Client: The target is a YlxR family protein from a Deltaproteobacteria bacterium, with this sequence: MRRPNDKPQRTCIGCMGRDSKEHMMRIAANGDTLMLDEEGRMPGRGAYLHYHNRCITSFSHNKARELRSLKRKISPDERRKLAEMIHAWLASSAALE

The starting design is a 92-residue minibinder: NAARLAALLESDDKKLQTQVMVKAILKSPSGRELLRAQGDKEIEEALDAEGIEKKLKELFAKDFDRLSNRFMAVLFKDKDFRRDVAEVVKNQ

Predicted structure:
Amino acid sequence: MRRPNDKPQRTCIGCMGRDSKEHMMRIAANGDTLMLDEEGRMPGRGAYLHYHNRCITSFSHNKARELRSLKRKISPDERRKLAEMIHAWLASSAALE
Amino acid sequence: NAARLAALLESDDKKLQTQVMVKAILKSPSGRELLRAQGDKEIEEALDAEGIEKKLKELFAKDFDRLSNRFMAVLFKDKDFRRDVAEVVKNQ
Repeated sequence: MRRPNDKPQRTCIGCMGRDSKEHMMRIAANGDTLMLDEEGRMPGRGAYLHYHNRCITSFSHNKARELRSLKRKISPDERRKLAEMIHAWLASSAALE
Repeated sequence: NAARLAALLESDDKKLQTQVMVKAILKSPSGRELLRAQGDKEIEEALDAEGIEKKLKELFAKDFDRLSNRFMAVLFKDKDFRRDVAEVVKNQ
């Protein structure tokens, strides 16, 4: 199977910079719930966020009530819960020995 | 352990994070292979350098956000690297 030379680019919802999808986490909706798409297999639109803390923090503290890449509203509480879930996921993954 | 890794990732202590990340890269052949696969020329040159540790520390100092993101991307996707990182954190 031949790999394309171009890697898909997306805008990070933390820093608003463009980067390859492979450098970022994917967030997708399951109905009304925003979830971390660990496998990249959830259908529908995705929002992308860099892994490093500066971008997670910027996303968590952003005051915008829309998440435009997913064409949906997002509350400050939902932003905080997503940021907490991401950090918890990374911490729990490191404990899987 | 997991609690120590979470605290490190949330701390903004770039010097400590750099020390841990560099140690983990040096310890983990799978981590180095996956970092190379990302296609970042500066990382590839550092991994091939005679003084790998020094070169990696210089890259982290130059562009911490980019290097830490590359590290975290591999950590997020590779169980073997997560295990190696956890061991480095445990021994700190």

Where does it sit?

Consultant: Mainly through its sixth helix, it covers a site of loops and helices that includes target H23, H50, Y51, H52, R54, W89 and L90. All structures and outcomes here are computed predictions, with no binding measurements behind them. Each trial alters the best binder so far, called the parent.

Client: Binder R4 has no steady target contact, and S68 grazes target H52. What affinity change is expected from R4->L with S68->V?

Consultant: A decrease. No reliable pose emerges, so contacts cannot explain it, though branched valine may suit helix 6 poorly.

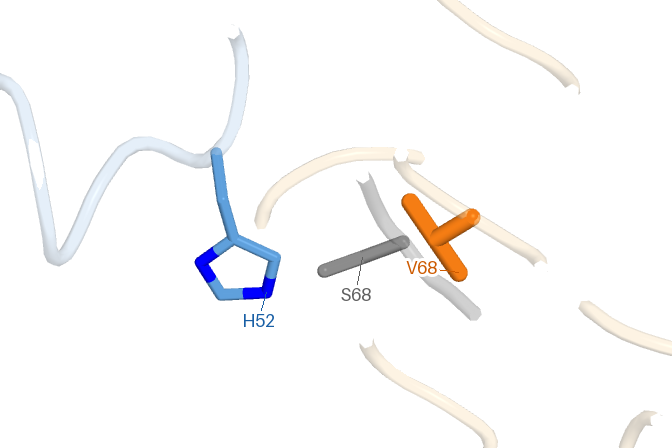
S68->V beside target H52, with the old side chain gray, the new one orange and target residues blue. Dashes in these pictures mark polar contacts in a single prediction; a bond that most other predictions lack is treated as absent in the text.

Client: Binder E10 skims target N53 and H87, while N69 hydrogen-bonds to the backbone of target H23, Y51 and H52. Are E10->H and N69->L likely to make the binder stickier?

Consultant: No, likely less sticky. Its placement becomes uncertain, perhaps because leucine's side chain cannot form those hydrogen bonds.

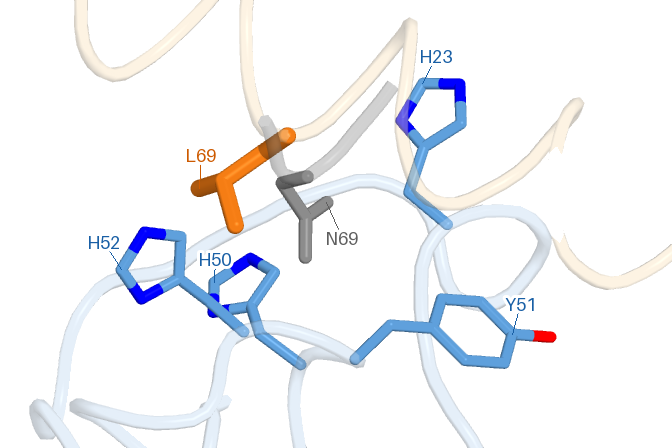
N69->L among target H23, H50, Y51 and H52.

Client: D65->R with N69->S replaces that same asparagine and an aspartate salt-bridged to target R54. How should it compare with the parent?

Consultant: Binding is likely impaired, with no dependable pose. Arginine may repel target R54, and serine may fall short of the target backbone.

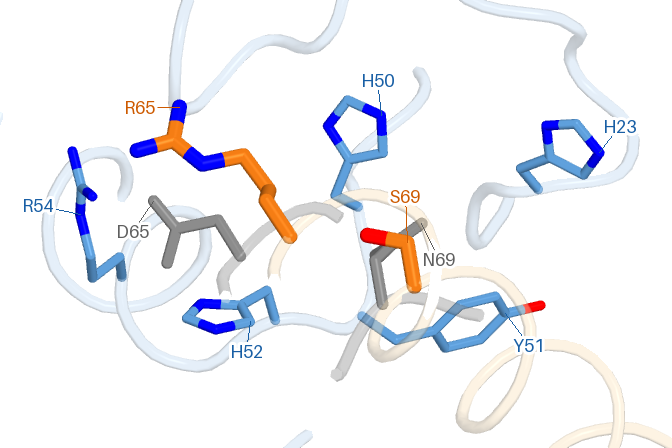
D65->R and N69->S near target H23, H50, Y51, H52 and R54.

Client: Binder K14 lacks a steady partner, and S68 only brushes target H52. Will the target be bound less tightly after K14->E and S68->M?

Consultant: No, far more tightly, by prediction, and this becomes the parent. E14 forms a salt bridge with target R54 and M68 packs against target H52, although binder N69 loses backbone hydrogen bonds. Complementary charge and a longer, flexible side chain could both contribute.

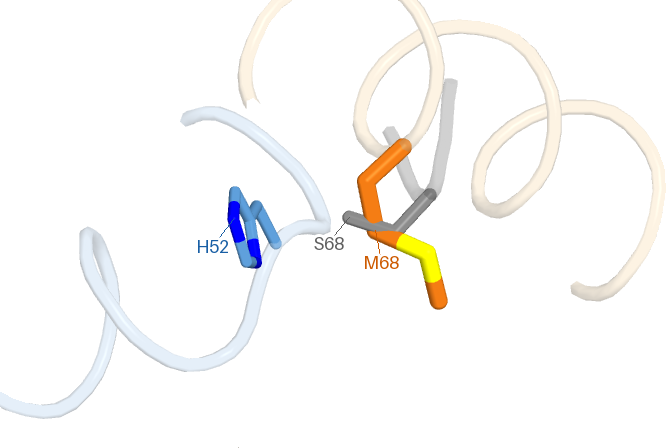
S68->M beside target H52.

Client: Judge D12->W with M68->Y, where loop residue D12 grazes target N53 and M68 rests on target H52. Does predicted binding drop?

Consultant: Yes, sharply, leaving no credible pose. Rigid tyrosine may not fit where methionine does, or tryptophan may disturb the loop.

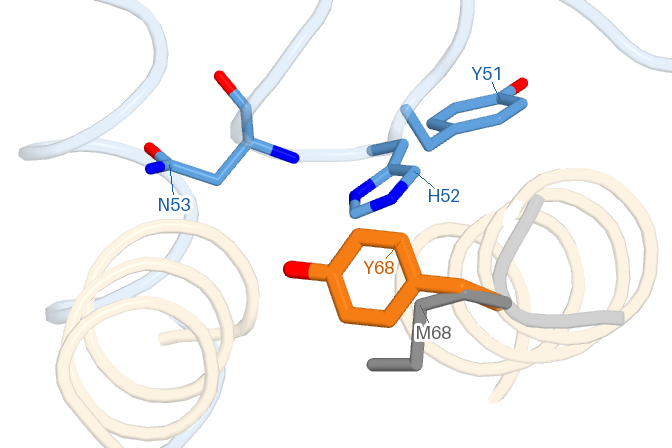
M68->Y laid onto the parent's pose, near target Y51, H52 and N53.

Client: Binder R70 salt-bridges target D19 and hydrogen-bonds to target H23. Should I prioritize R70->K with M68->V, which again replaces the methionine on target H52?

Consultant: No, predicted binding falls steeply, and the pose is unresolved. Valine lacks methionine's reach, and lysine may not reproduce arginine's spread of hydrogen bonds.

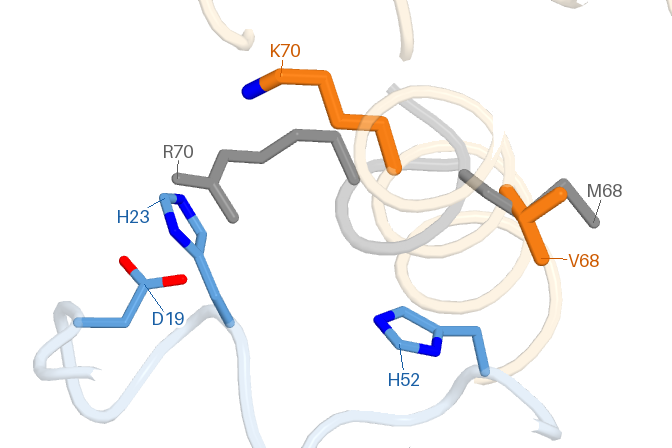
M68->V and R70->K with target D19, H23 and H52.

Client: Binder N69 now lies against target H50, and M72 against target Y51. What affinity change do you expect from N69->Q and M72->Y?

Consultant: A large decrease, without a trustworthy pose. Both side chains grow, which may crowd the middle of the interface.

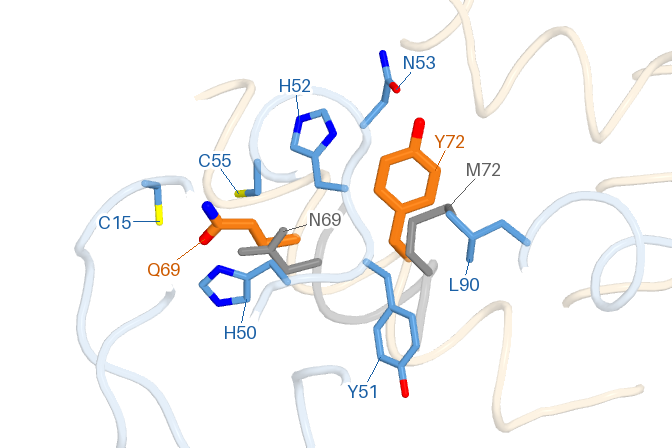
N69->Q and M72->Y around target H50, Y51, H52 and L90.

Client: Binder L9 leans on target L90, and K79 hardly reaches target E97. Would L9->K with K79->N be stickier?

Consultant: No, likely far less sticky. The binder cannot be placed reliably, possibly because lysine brings charge into a hydrophobic contact.

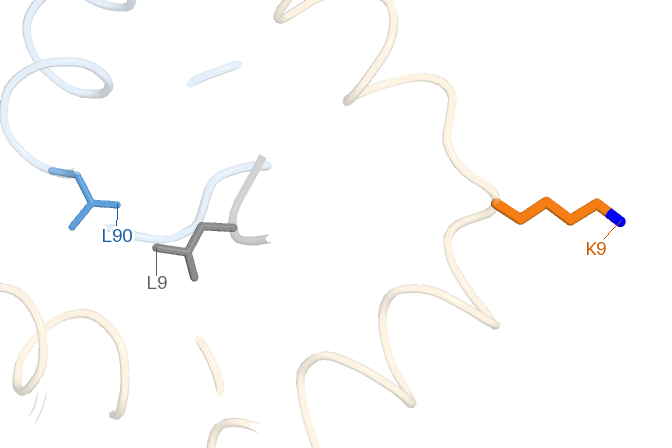
L9->K overlaid on the parent's pose, beside target L90.

Client: Binder N69 touches target H50, while R83 has no lasting contact. Give me the expected outcome of N69->S with R83->V.

Consultant: Likely much impaired relative to the parent, with no settled pose. Its place at the interface makes N69 the likelier cause, though valine could also weaken helix 7.

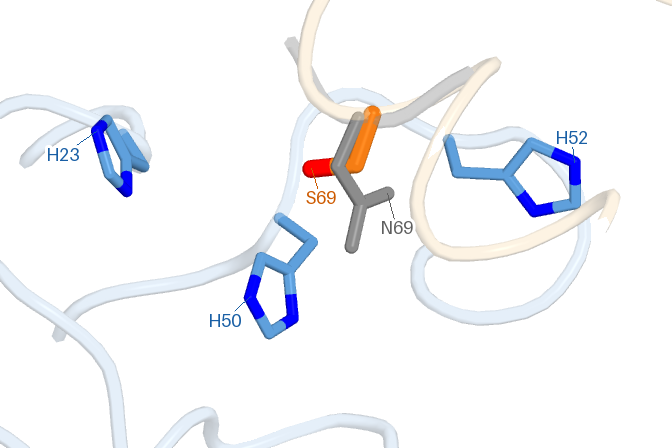
N69->S near target H23, H50 and H52.

Client: Binder E10 has a backbone hydrogen bond to target N53 and contacts target H87; E14 pairs with target R54. Is binding looser after E10->L and E14->Q?

Consultant: No, it is predicted to be about equally tight, so the parent stays. L10 keeps those contacts and adds packing on target N53. Q14 only grazes target R54, and binder A2 and L9 lose some packing. Either the salt bridge is dispensable or leucine offsets the losses.

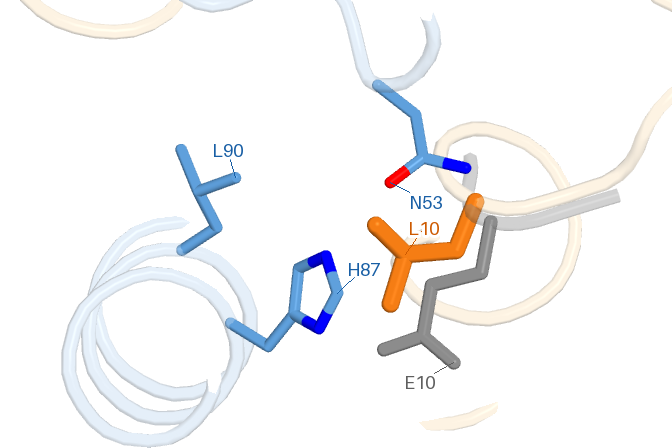
E10->L with target N53, H87 and L90.

Client: Judge K41->M with N69->Y, replacing a lysine without steady contact and the asparagine on target H50. Does binding drop?

Consultant: Yes, heavily in the prediction, and no convincing pose remains. Tyrosine is plausibly too bulky for the asparagine's space.

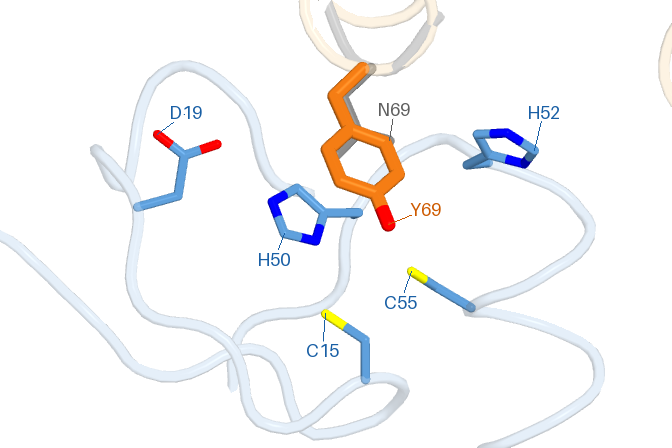
N69->Y among target C15, D19, H50, H52 and C55.

Client: Binder E10 meets target N53 and H87, and D12 skims that N53. Is E10->L with D12->L worth prioritizing?

Consultant: No, expected binding falls greatly, with the placement uncertain. Since E10->L was tolerated alongside E14->Q, suspicion rests on D12->L. Both hydrophobic replacements of D12 accompany losses, so aspartate may support the loop.

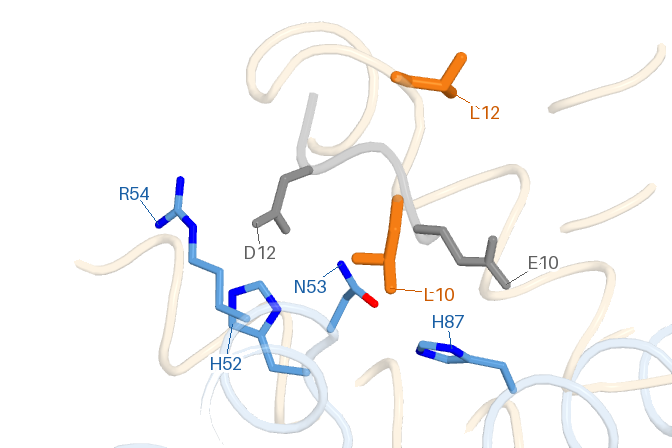
E10->L and D12->L laid onto the parent's pose, near target H52, N53, R54 and H87.

Client: Binder N69 and A73 sit against target H50 and Y51, respectively. What is the expected affinity change for N69->F with A73->R?

Consultant: A large decrease. There is no reliable pose to inspect, but two much larger side chains could hold helix 6 off the target.

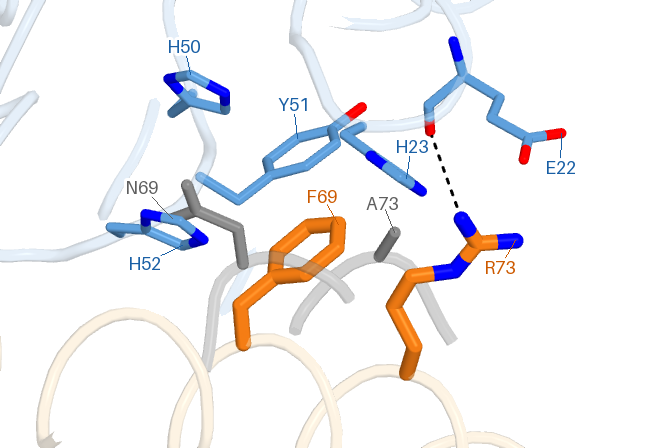
N69->F and A73->R with target E22, H23, H50, Y51 and H52.

Client: Binder E14 pairs with target R54, and F76 nestles against target Y51, W89 and L90. Are E14->W and F76->T likely to add stickiness?

Consultant: No, the binder is likely much less sticky. W14 finds no steady partner, and T76 keeps target Y51 and W89 but loses L90. Helix 1 also sheds contacts, though binder N69 regains a hydrogen bond to target H23. Threonine may be too short to fill this patch.

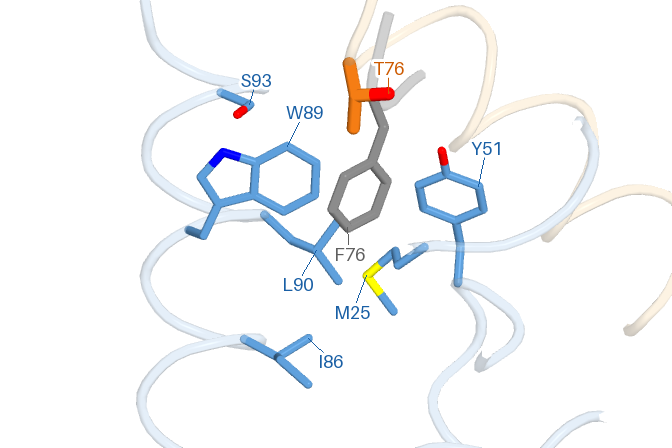
F76->T near target M25, Y51, W89 and L90.

Client: L75->Y with F76->R replaces that same phenylalanine and a leucine just brushing target L90. How should it fare against the parent?

Consultant: Binding is likely much improved, and both substitutions carry forward. Y75 packs against target L90 and hydrogen-bonds to its backbone. R76 lies against target Y51 and W89, hydrogen-bonding to Y51 and the target E38 backbone. Binder M72 gains target L90, while binder A2 and A73 lose some packing. Both new side chains combine packing with polar bonds, which may explain the gain, but neither is tested alone.

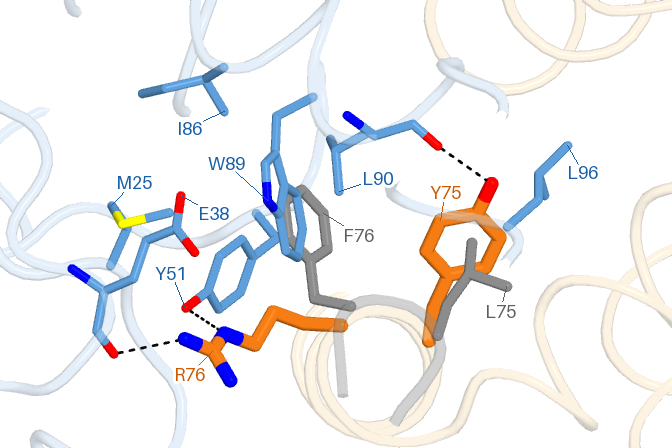
L75->Y and F76->R among target E38, Y51, W89 and L90.

Client: Binder L5 contacts target A91 and L96, and A86 grazes that L96. Will the target be held less tightly after L5->R and A86->K?

Consultant: Yes, far less tightly, as modelled, with no clear pose. Two positive charges probably suit this nonpolar stretch poorly.

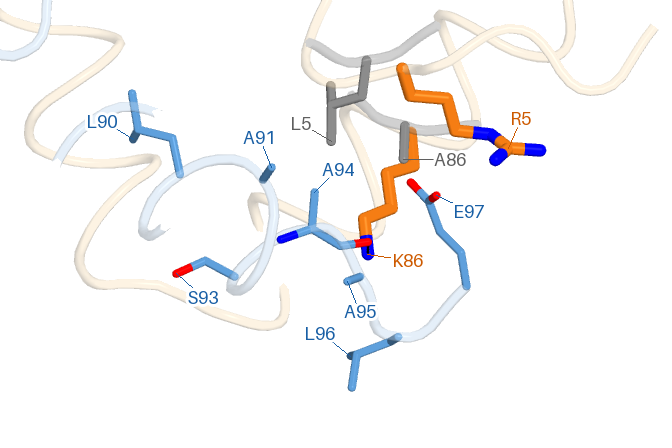
L5->R and A86->K overlaid on the parent's pose, near target A91, A95, L96 and E97.

Client: Binder L9 rests on target L90, and R82 hydrogen-bonds to the target A95 backbone. Does binding drop with L9->F and R82->K?

Consultant: Yes, a large drop is predicted. F9 merely skims target N53, K82 shifts to target S93, and binder Y75 loses its hydrogen bond to target L90. Binder R83 gains a salt bridge to target E97, apparently too little to offset the disruption around target L90.

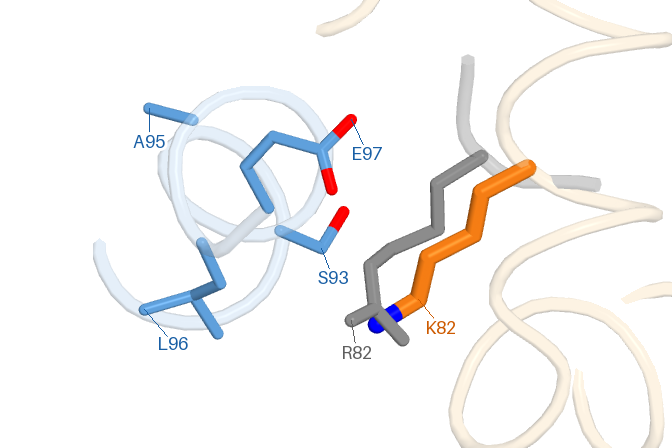
R82->K with target S93, A95, L96 and E97.

Client: Which design comes out best overall?

Consultant: The one carrying K14->E, S68->M, L75->Y and F76->R, predicted to bind far better than the start, with a confidently modelled interface: NAARLAALLESDDEKLQTQVMVKAILKSPSGRELLRAQGDKEIEEALDAEGIEKKLKELFAKDFDRLMNRFMAVYRKDKDFRRDVAEVVKNQ

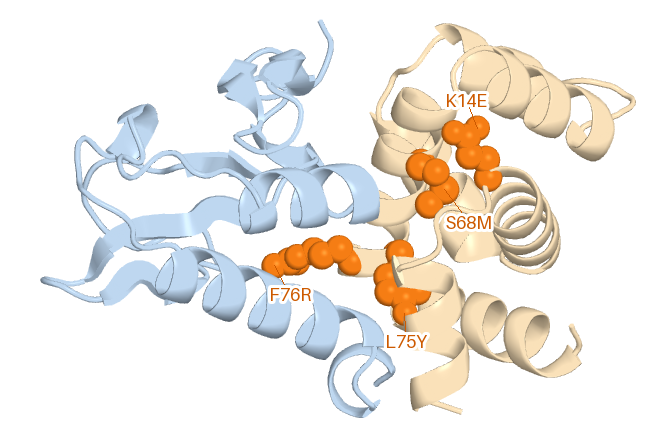
The final complex, with the target pale blue, the binder pale orange and side chains changed from the start as orange spheres.

Client: So what does this target want from a binder?

Consultant: The predictions favor an interface carried by helix 6. At its center, they favor flexible M68 on target H52, compact, polar N69 at target H50, and M72 against target Y51 and L90. Binder D65 and R70 complement the charges of target R54 and D19. Binder Y75 and R76 supply both packing and hydrogen bonds around target E38, Y51, W89 and L90.

Outside that helix, they favor leucines at binder positions 5 and 9 for target L90, A91 and L96, aspartate at 12, and arginine at 82 for the target backbone. Binder E14 suits target R54 but may be replaceable.

They disfavor replacing binder N69, putting valine or tyrosine at 68, shrinking 76, or charging the hydrophobic contacts of helix 1. Because every trial pairs two substitutions, each single-position preference remains an inference.